# A helical minibinder against the FAD assembly factor SdhE

The target is the FAD assembly factor SdhE from Pseudomonadota: MRNLKKLEKRLLGMHKDDPAKLVLIRLVKSLCLKEDFNLSEIYELSYDDFELALDIMKDWRLDCYSKTRERILEIVTT

The starting design is a 73-residue minibinder: MTQQEKDLRILRRLASDYFAKIRNSGPEESERAAAEFEAILEFIIERVSDPKVREFARSLLERVRAWKARQAS

Here is the predicted structure of the unmutated complex.
């Protein structure tokens, strides 16, 4: 749960064209929509964003309900 | 470098880092590292389509689970 709030804050603070934002958006889409994910995309992230991506991967099996996940999904689809 | 080679390189680096943490840390930190790596490997197996990358991730997952089983009494 805490990692998802960190992700929400990070995404809202990133410029729309930031390559790291686009990687994080694709990660969320893989988690939520079962889309394939290219693991190498995290290769070029900064240390903090790489750690965040790993934290989100490890947490992806959280329960199916979360207001934070709904807000993140809105961010990544708009 | 091919997409497969890039993915395998990342997996090898993750494996090196996580198994080092598991072997060299105190019991609490080792258990946490094992749980983290297990979750990451499960994600990779489910979302990365390349069969060789998935096969390698499965072999790593088996090693992590074997370690966890040895810690349980």
């Amino acid at each position: 749960m805490r990692n998802l709030k960190k992700l929400e804050k990070r995404l809202l603070g990133m410029h729309k064209d930031d390559p790291a934002k686009l990687v994080l958006i694709r990660l969320v889409k893989s988690l939520c929509l079962k889309e394939d994910f290219n693991l190498s995309e995290i290769y070029e992230l900064s240390y903090d964003d790489f750690e965040l991506a790993l934290d989100i991967m490890k947490d992806w099996r959280l329960d199916c309900y979360s207001k934070t996940r709904e807000r993140i999904l809105e961010i990544v689809t708009t | 470098m091919t997409q497969q080679e890039k993915d395998l390189r990342i997996l090898r680096r993750l494996a090196s880092d996580y198994f080092a943490k598991i072997r060299n840390s105190g019991p609490e930190e080792s258990e946490r590292a094992a749980a983290e790596f297990e979750a990451i490997l499960e994600f990779i197996i489910e979302r990365v389509s390349d069969p060789k990358v998935r096969e390698f991730a499965r072999s790593l997952l088996e090693r992590v689970r074997a370690w966890k089983a040895r810690q349980a009494s």

The site on SdhE is largely helical. Leu27, Leu31, Phe37, Leu39, Leu54, Met57 and Trp60 supply hydrophobic surface, with charged residues such as Lys34, Lys58 and Arg61 around them. The binder's first helix lies by the target's Asn38 to Tyr43, and its second runs past Met57 and Trp60 toward the loop containing Asp36.

All structures and binding effects here are computed, not measured. Every mutation is in the binder, and each variant is built on, and compared with, the best design so far.

## The two helices against the site

Ala39Gln with Phe43Met comes out behind in the prediction. In the starting design, Ala39 rests on the target's Lys58, and Phe43 lies among its Leu27, Leu31, Phe37, Met57 and Trp60. The variant cannot be placed reliably, so its contacts are unknown. A bulkier residue at 39 or the loss of the ring could be responsible.

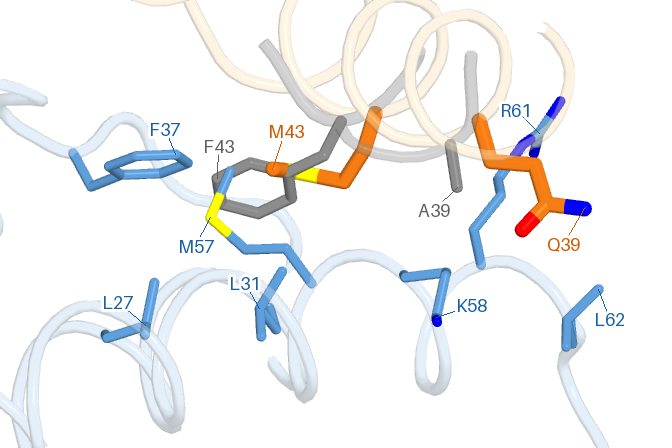
Phe43Met and Ala39Gln near the target's Leu31, Met57 and Lys58, with old side chains gray, new ones orange and target residues blue. Here and below, any dashes link polar atoms that lie close in one sampled model; the text follows the consensus of the predictions, so the two can differ.

Lys6Arg, in the first helix, leaves computed binding about level. Either long, positive side chain leans on the target's Ser40. Small gains nearby, including a hydrogen bond from the binder's Gln3 to the target's Asn38, make no evident difference, and Lys6 stays.

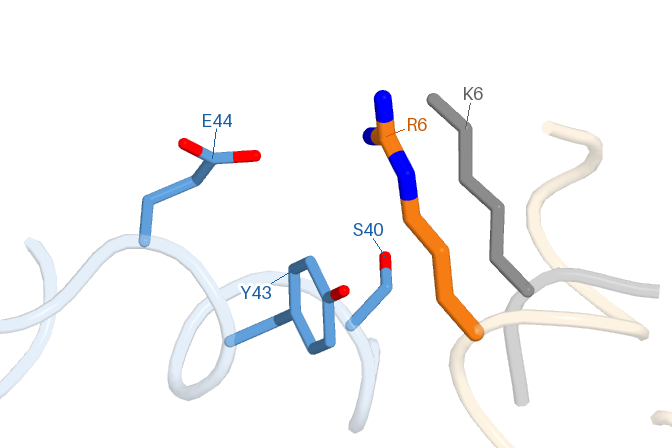
Lys6Arg beside the target's Ser40, Tyr43 and Glu44.

With Phe43Val, computed binding goes up. Valine gives up most of the ring's hydrophobic partners and touches the target's Met57 and Arg61. Meanwhile the binder's Ala39 reaches Arg61, and its Arg47 gains a hydrogen bond to the backbone of the target's Leu31. The smaller residue may let the second helix settle differently. This becomes the best design so far.

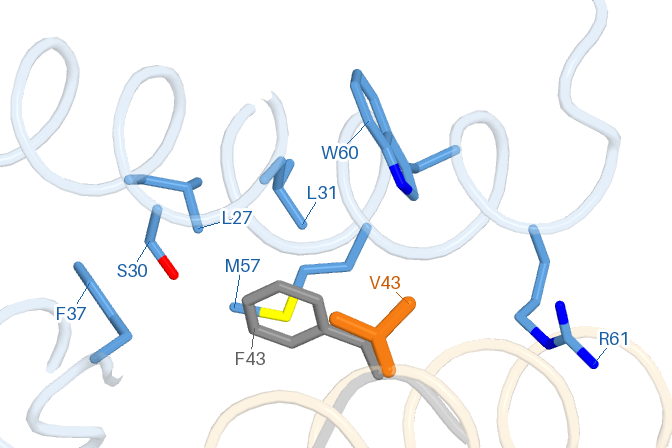
Phe43Val among the target's Leu27, Leu31, Phe37, Met57, Trp60 and Arg61.

Ala39Thr, Glu42Lys and Arg47Leu together are predicted to destabilize the complex. No dependable binding arrangement emerges, but the earlier contacts suggest reasons. Lysine puts a positive charge where Glu42 forms a salt bridge with the target's Arg61, and leucine's side chain cannot replace Arg47's hydrogen bonds to the target backbone at Ser30 and Leu31. Threonine also adds bulk beside Arg61. The three effects cannot be separated.

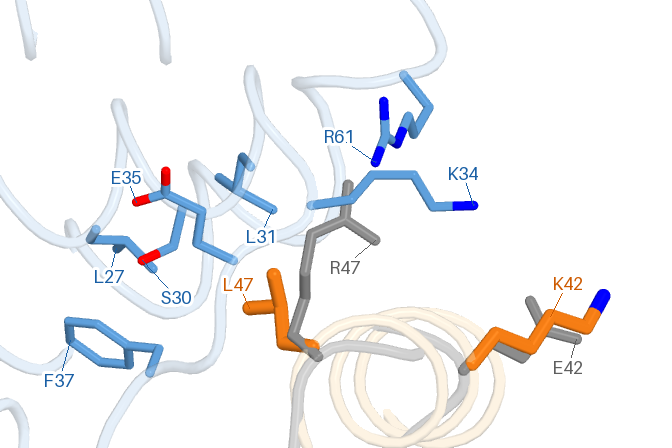
Arg47Leu and Glu42Lys with the target's Ser30, Leu31, Lys34, Phe37 and Arg61.

Computed binding goes down sharply for Leu14Asn with Glu42Lys. Leu14, in the first helix, sits against the target's Phe50 and Leu54, a greasy surface that offers little to a polar amide. Again the docking is uncertain, and again the charge facing Arg61 is reversed, so either mutation could contribute.

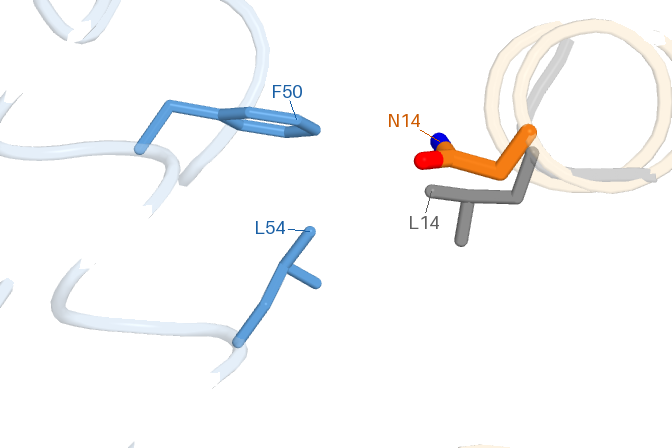
Leu14Asn by the target's Phe50 and Leu54, with the variant laid onto the earlier design's pose.

Arg47Lys comes out behind in the prediction. Lysine keeps the hydrogen bonds to the target backbone at Ser30, Leu31 and Phe37, while trading contact with Lys34 for Ser30 and Trp60. Arginine's broad, flat guanidinium may fit this spot better, though the contacts alone do not settle it. Arg47 stays.

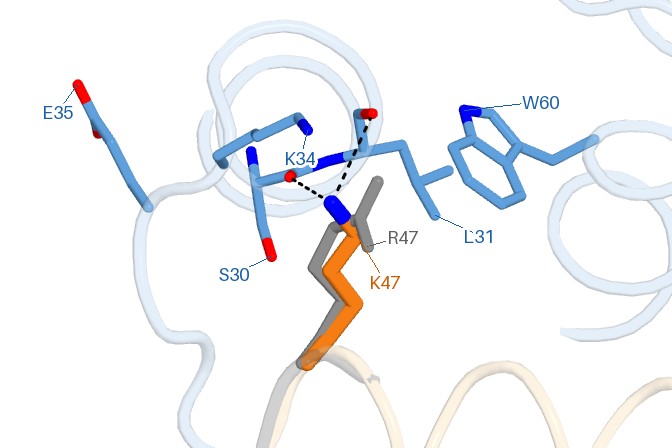
Arg47Lys near the target's Ser30, Leu31, Lys34 and Trp60.

## The first helix along Tyr43 and Glu51

Arg13Leu makes no real difference to computed binding. The arginine has no lasting partner on the target, and leucine only grazes the target's Tyr43, so the position appears peripheral. The mutation is not kept.

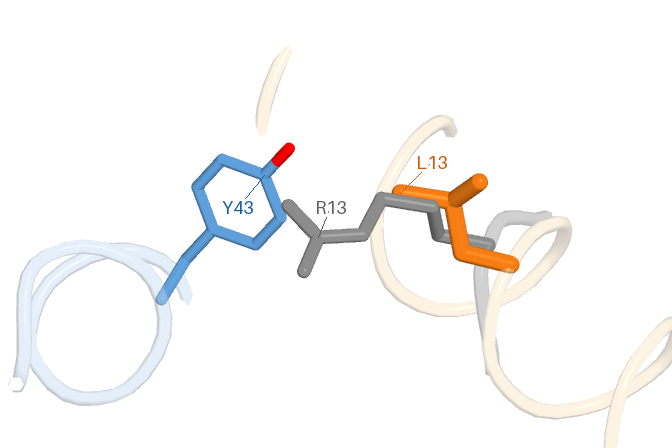
Arg13Leu next to the target's Tyr43.

Arg13Val with Asp17Arg is predicted to stabilize the complex. Neither old residue engages the target steadily, nor does Val13, but Arg17 forms a salt bridge with the target's Glu51. Replacing a negative charge with a long, positive side chain near that glutamate is the likeliest explanation, although it is not tested alone. The binder's Ile40 loses touch with the target's Leu54. Both mutations are carried forward.

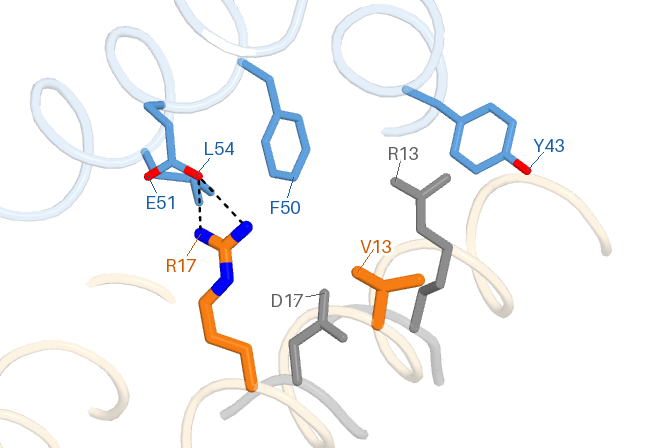
Asp17Arg and Arg13Val with the target's Tyr43, Phe50, Glu51 and Leu54.

## The hydrophobic surfaces at Leu39, Met57 and Trp60

The combination of Arg9Leu, Ala39Gly and Val43Phe comes out ahead in the prediction. Leu9 keeps contact with the target's Tyr43 without arginine's hydrogen bond. Gly39 merely brushes the target, while the restored Phe43 spreads across its Leu27, Leu31, Met57 and Trp60. The binder's Ile40 regains the target's Leu54, and its Glu46 meets Trp60.

Since valine beats phenylalanine earlier, the ring's value may depend on its neighbours. Glycine, one helical turn away, could give it room to seat, but no variant isolates this. All three mutations enter the best design so far.

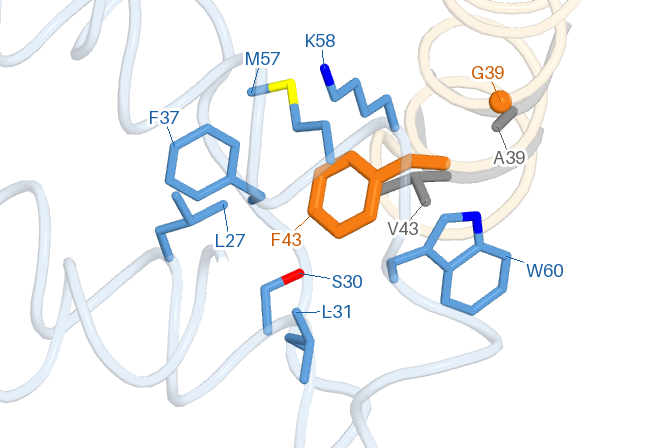
Val43Phe and Ala39Gly facing the target's Leu27, Leu31, Met57, Lys58 and Trp60.

Ile10His with Glu42Tyr is predicted to destabilize the complex severely. Ile10 nestles among the target's Leu39, Ser40, Ile42 and Tyr43, whereas the more polar histidine reaches only Tyr43. The binder's Gln3, Lys6 and Asp7 also lose packing, as if the first helix were lifting away. Tyr42 touches the target's Arg61 without a salt bridge, and although the binder's Glu46 forms one instead, the pair is dropped.

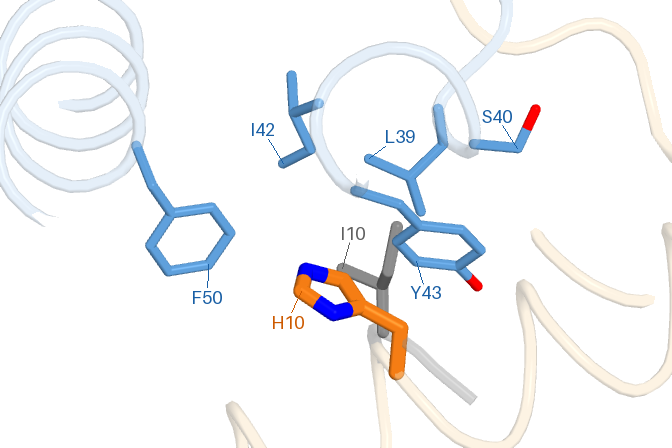
Ile10His with the target's Leu39, Ser40, Ile42, Tyr43 and Phe50.

For Ile40Leu, computed binding goes down steeply. Ile40 fits against the target's Leu54, Met57 and Lys58, and with leucine the prediction finds no convincing placement. The two residues match in size and hydrophobicity but branch at different carbons, so this spot probably selects for shape.

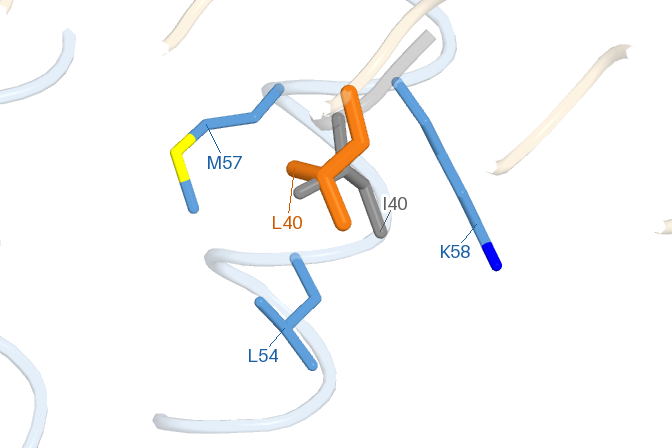
Ile40Leu against the target's Leu54, Met57 and Lys58.

## The rim and the loop from Lys34 to Asn38

Gln3Arg with Glu46Gly comes out behind in the prediction. Arg3 preserves glutamine's hydrogen bond and packing with the target's Asn38. Gly46, however, loses the contact with the target's Trp60, and the binder's Arg47 loses it too. That uncovered ring, together with glycine's tendency to loosen a helix, makes position 46 the likelier cause.

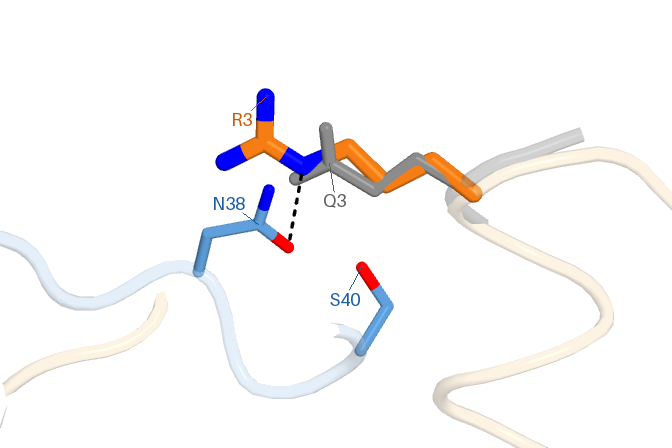
Gln3Arg beside the target's Asn38 and Ser40.

Ser49Pro, in the loop after the second helix, sends computed binding up. Serine by now hardly meets the target's Asp36, while proline sits against it. The binder's Phe43 extends to the target's Ser30 and Phe37, and its Lys6 reaches Tyr43. Proline's restricted backbone may hold the loop in a useful shape. The mutation is kept.

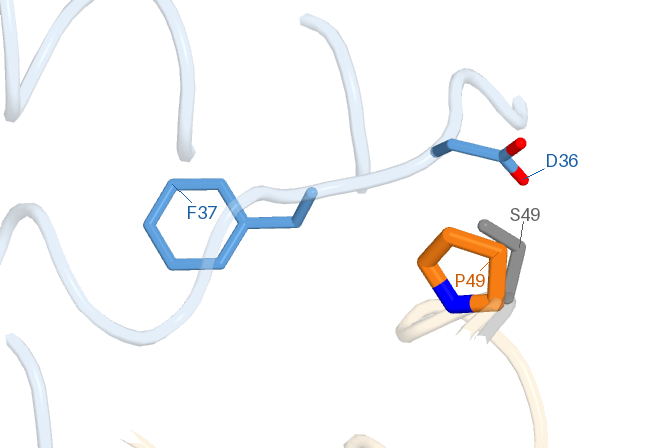
Ser49Pro by the target's Asp36 and Phe37.

Met1Ser, Gly39Asp and Arg47Leu together fall far behind in the prediction. Position 1 loses only a glancing contact with the target's Tyr43. Asp39 touches the target's Lys58, but glycine's backbone hydrogen bond to Trp60 is gone. Leu47 keeps the main-chain hydrogen bond with the target's Phe37 and packs nearby, yet loses the bond to Ser30 and the contact with Trp60. Positions 39 and 47 are both plausible causes.

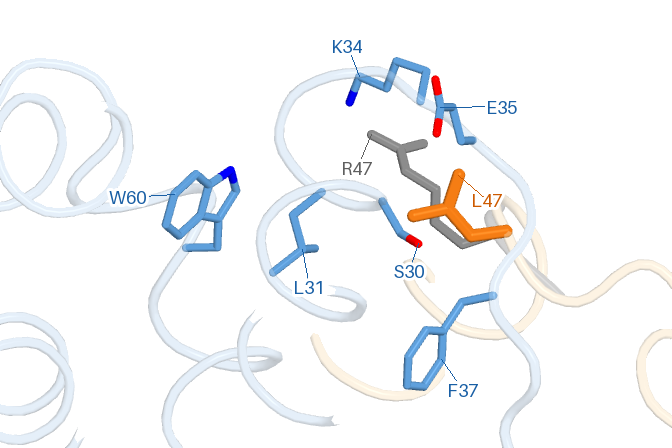
Arg47Leu among the target's Ser30, Leu31, Lys34, Phe37 and Trp60.

Asp7Ser is predicted to stabilize the complex. Like aspartate, serine touches the target's Leu39 and hydrogen-bonds to the backbone of Ser40. The binder's Val48 now reaches Leu39 as well, and its Gln3 shifts its packing from Asn38 to Ser40. A small, neutral side chain may keep the hydrogen bond at less cost than a charge beside a leucine. This becomes the best design so far.

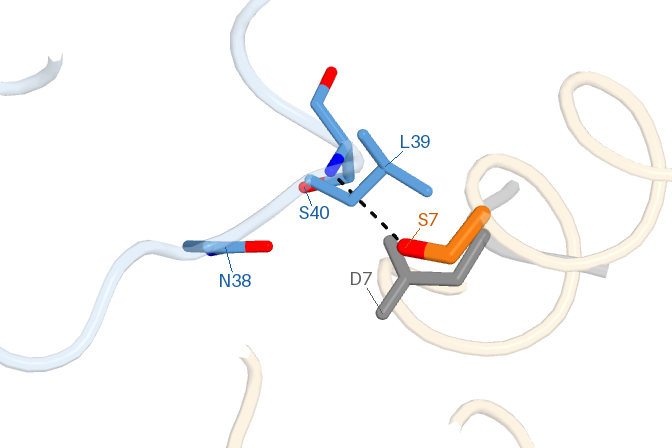
Asp7Ser with the target's Asn38, Leu39 and Ser40.

Gln3Glu with the binder's Ser30Ala leaves computed binding essentially unchanged. Glutamate makes the same hydrogen bond to the target's Asn38 and the same contact with Ser40, and the binder's position 30 has no steady target partner in either form. Neither mutation is kept.

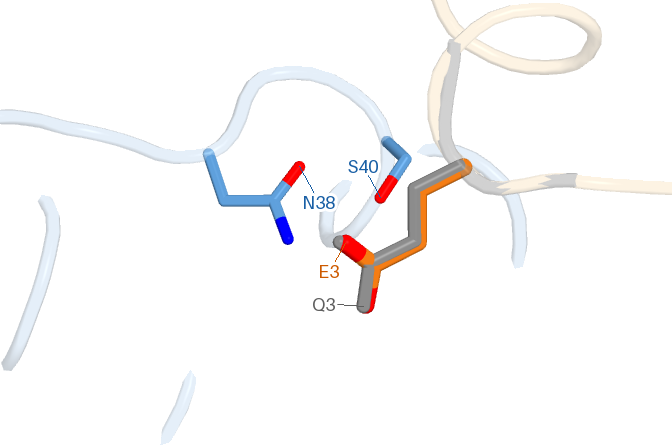
Gln3Glu near the target's Asn38 and Ser40.

## The whole interface

The best design overall carries Asp7Ser, Arg9Leu, Arg13Val, Asp17Arg, Ala39Gly and Ser49Pro, with Phe43 back as it began. It comes out far ahead of the start in the prediction, with a confidently modelled interface.

Its sequence is: MTQQEKSLLILRVLASRYFAKIRNSGPEESERAAAEFEGILEFIIERVPDPKVREFARSLLERVRAWKARQAS

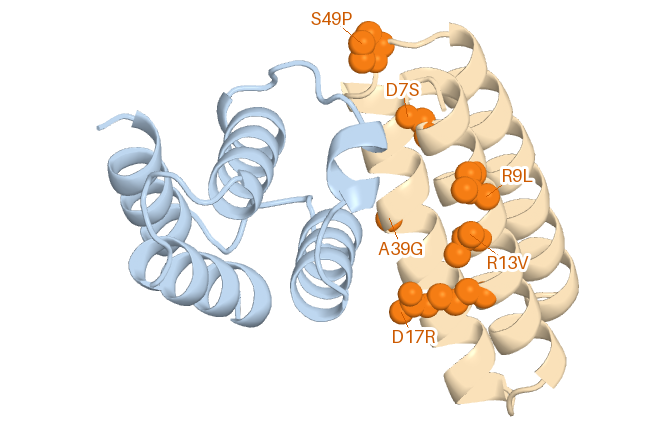
The final complex, with the target pale blue, the binder pale orange and side chains that differ from the start as orange spheres.

The predictions favor a binder with well-fitted hydrophobic side chains at the centre. Ile10 covers the target's Leu39, Ile42 and Tyr43, Leu14 meets its Leu54, and Ile40 fits against Leu54 and Met57, where even leucine is disfavored. Phe43 fills the surface between the target's Leu31 and Trp60 when accompanied by Gly39 and Leu9, though valine does better in the starting context.

Around that centre, the favored designs pair the binder's Arg17 with the target's Glu51, Glu36 with Lys58, and Glu42 with Arg61. They keep Glu46 against the target's Trp60 and arginine at 47 to hydrogen-bond to its backbone. A small, neutral hydrogen-bonding residue suits position 7, and proline suits 49. Positions 3, 6 and 13 appear more tolerant.

The predictions argue against lysine at 47 and leucine at 40, each tested alone. They also caution against polar residues at 10 or 14, anything larger than alanine at 39, loss of the negative charge at 42, glycine at 46 and leucine at 47, although these appear only alongside other mutations.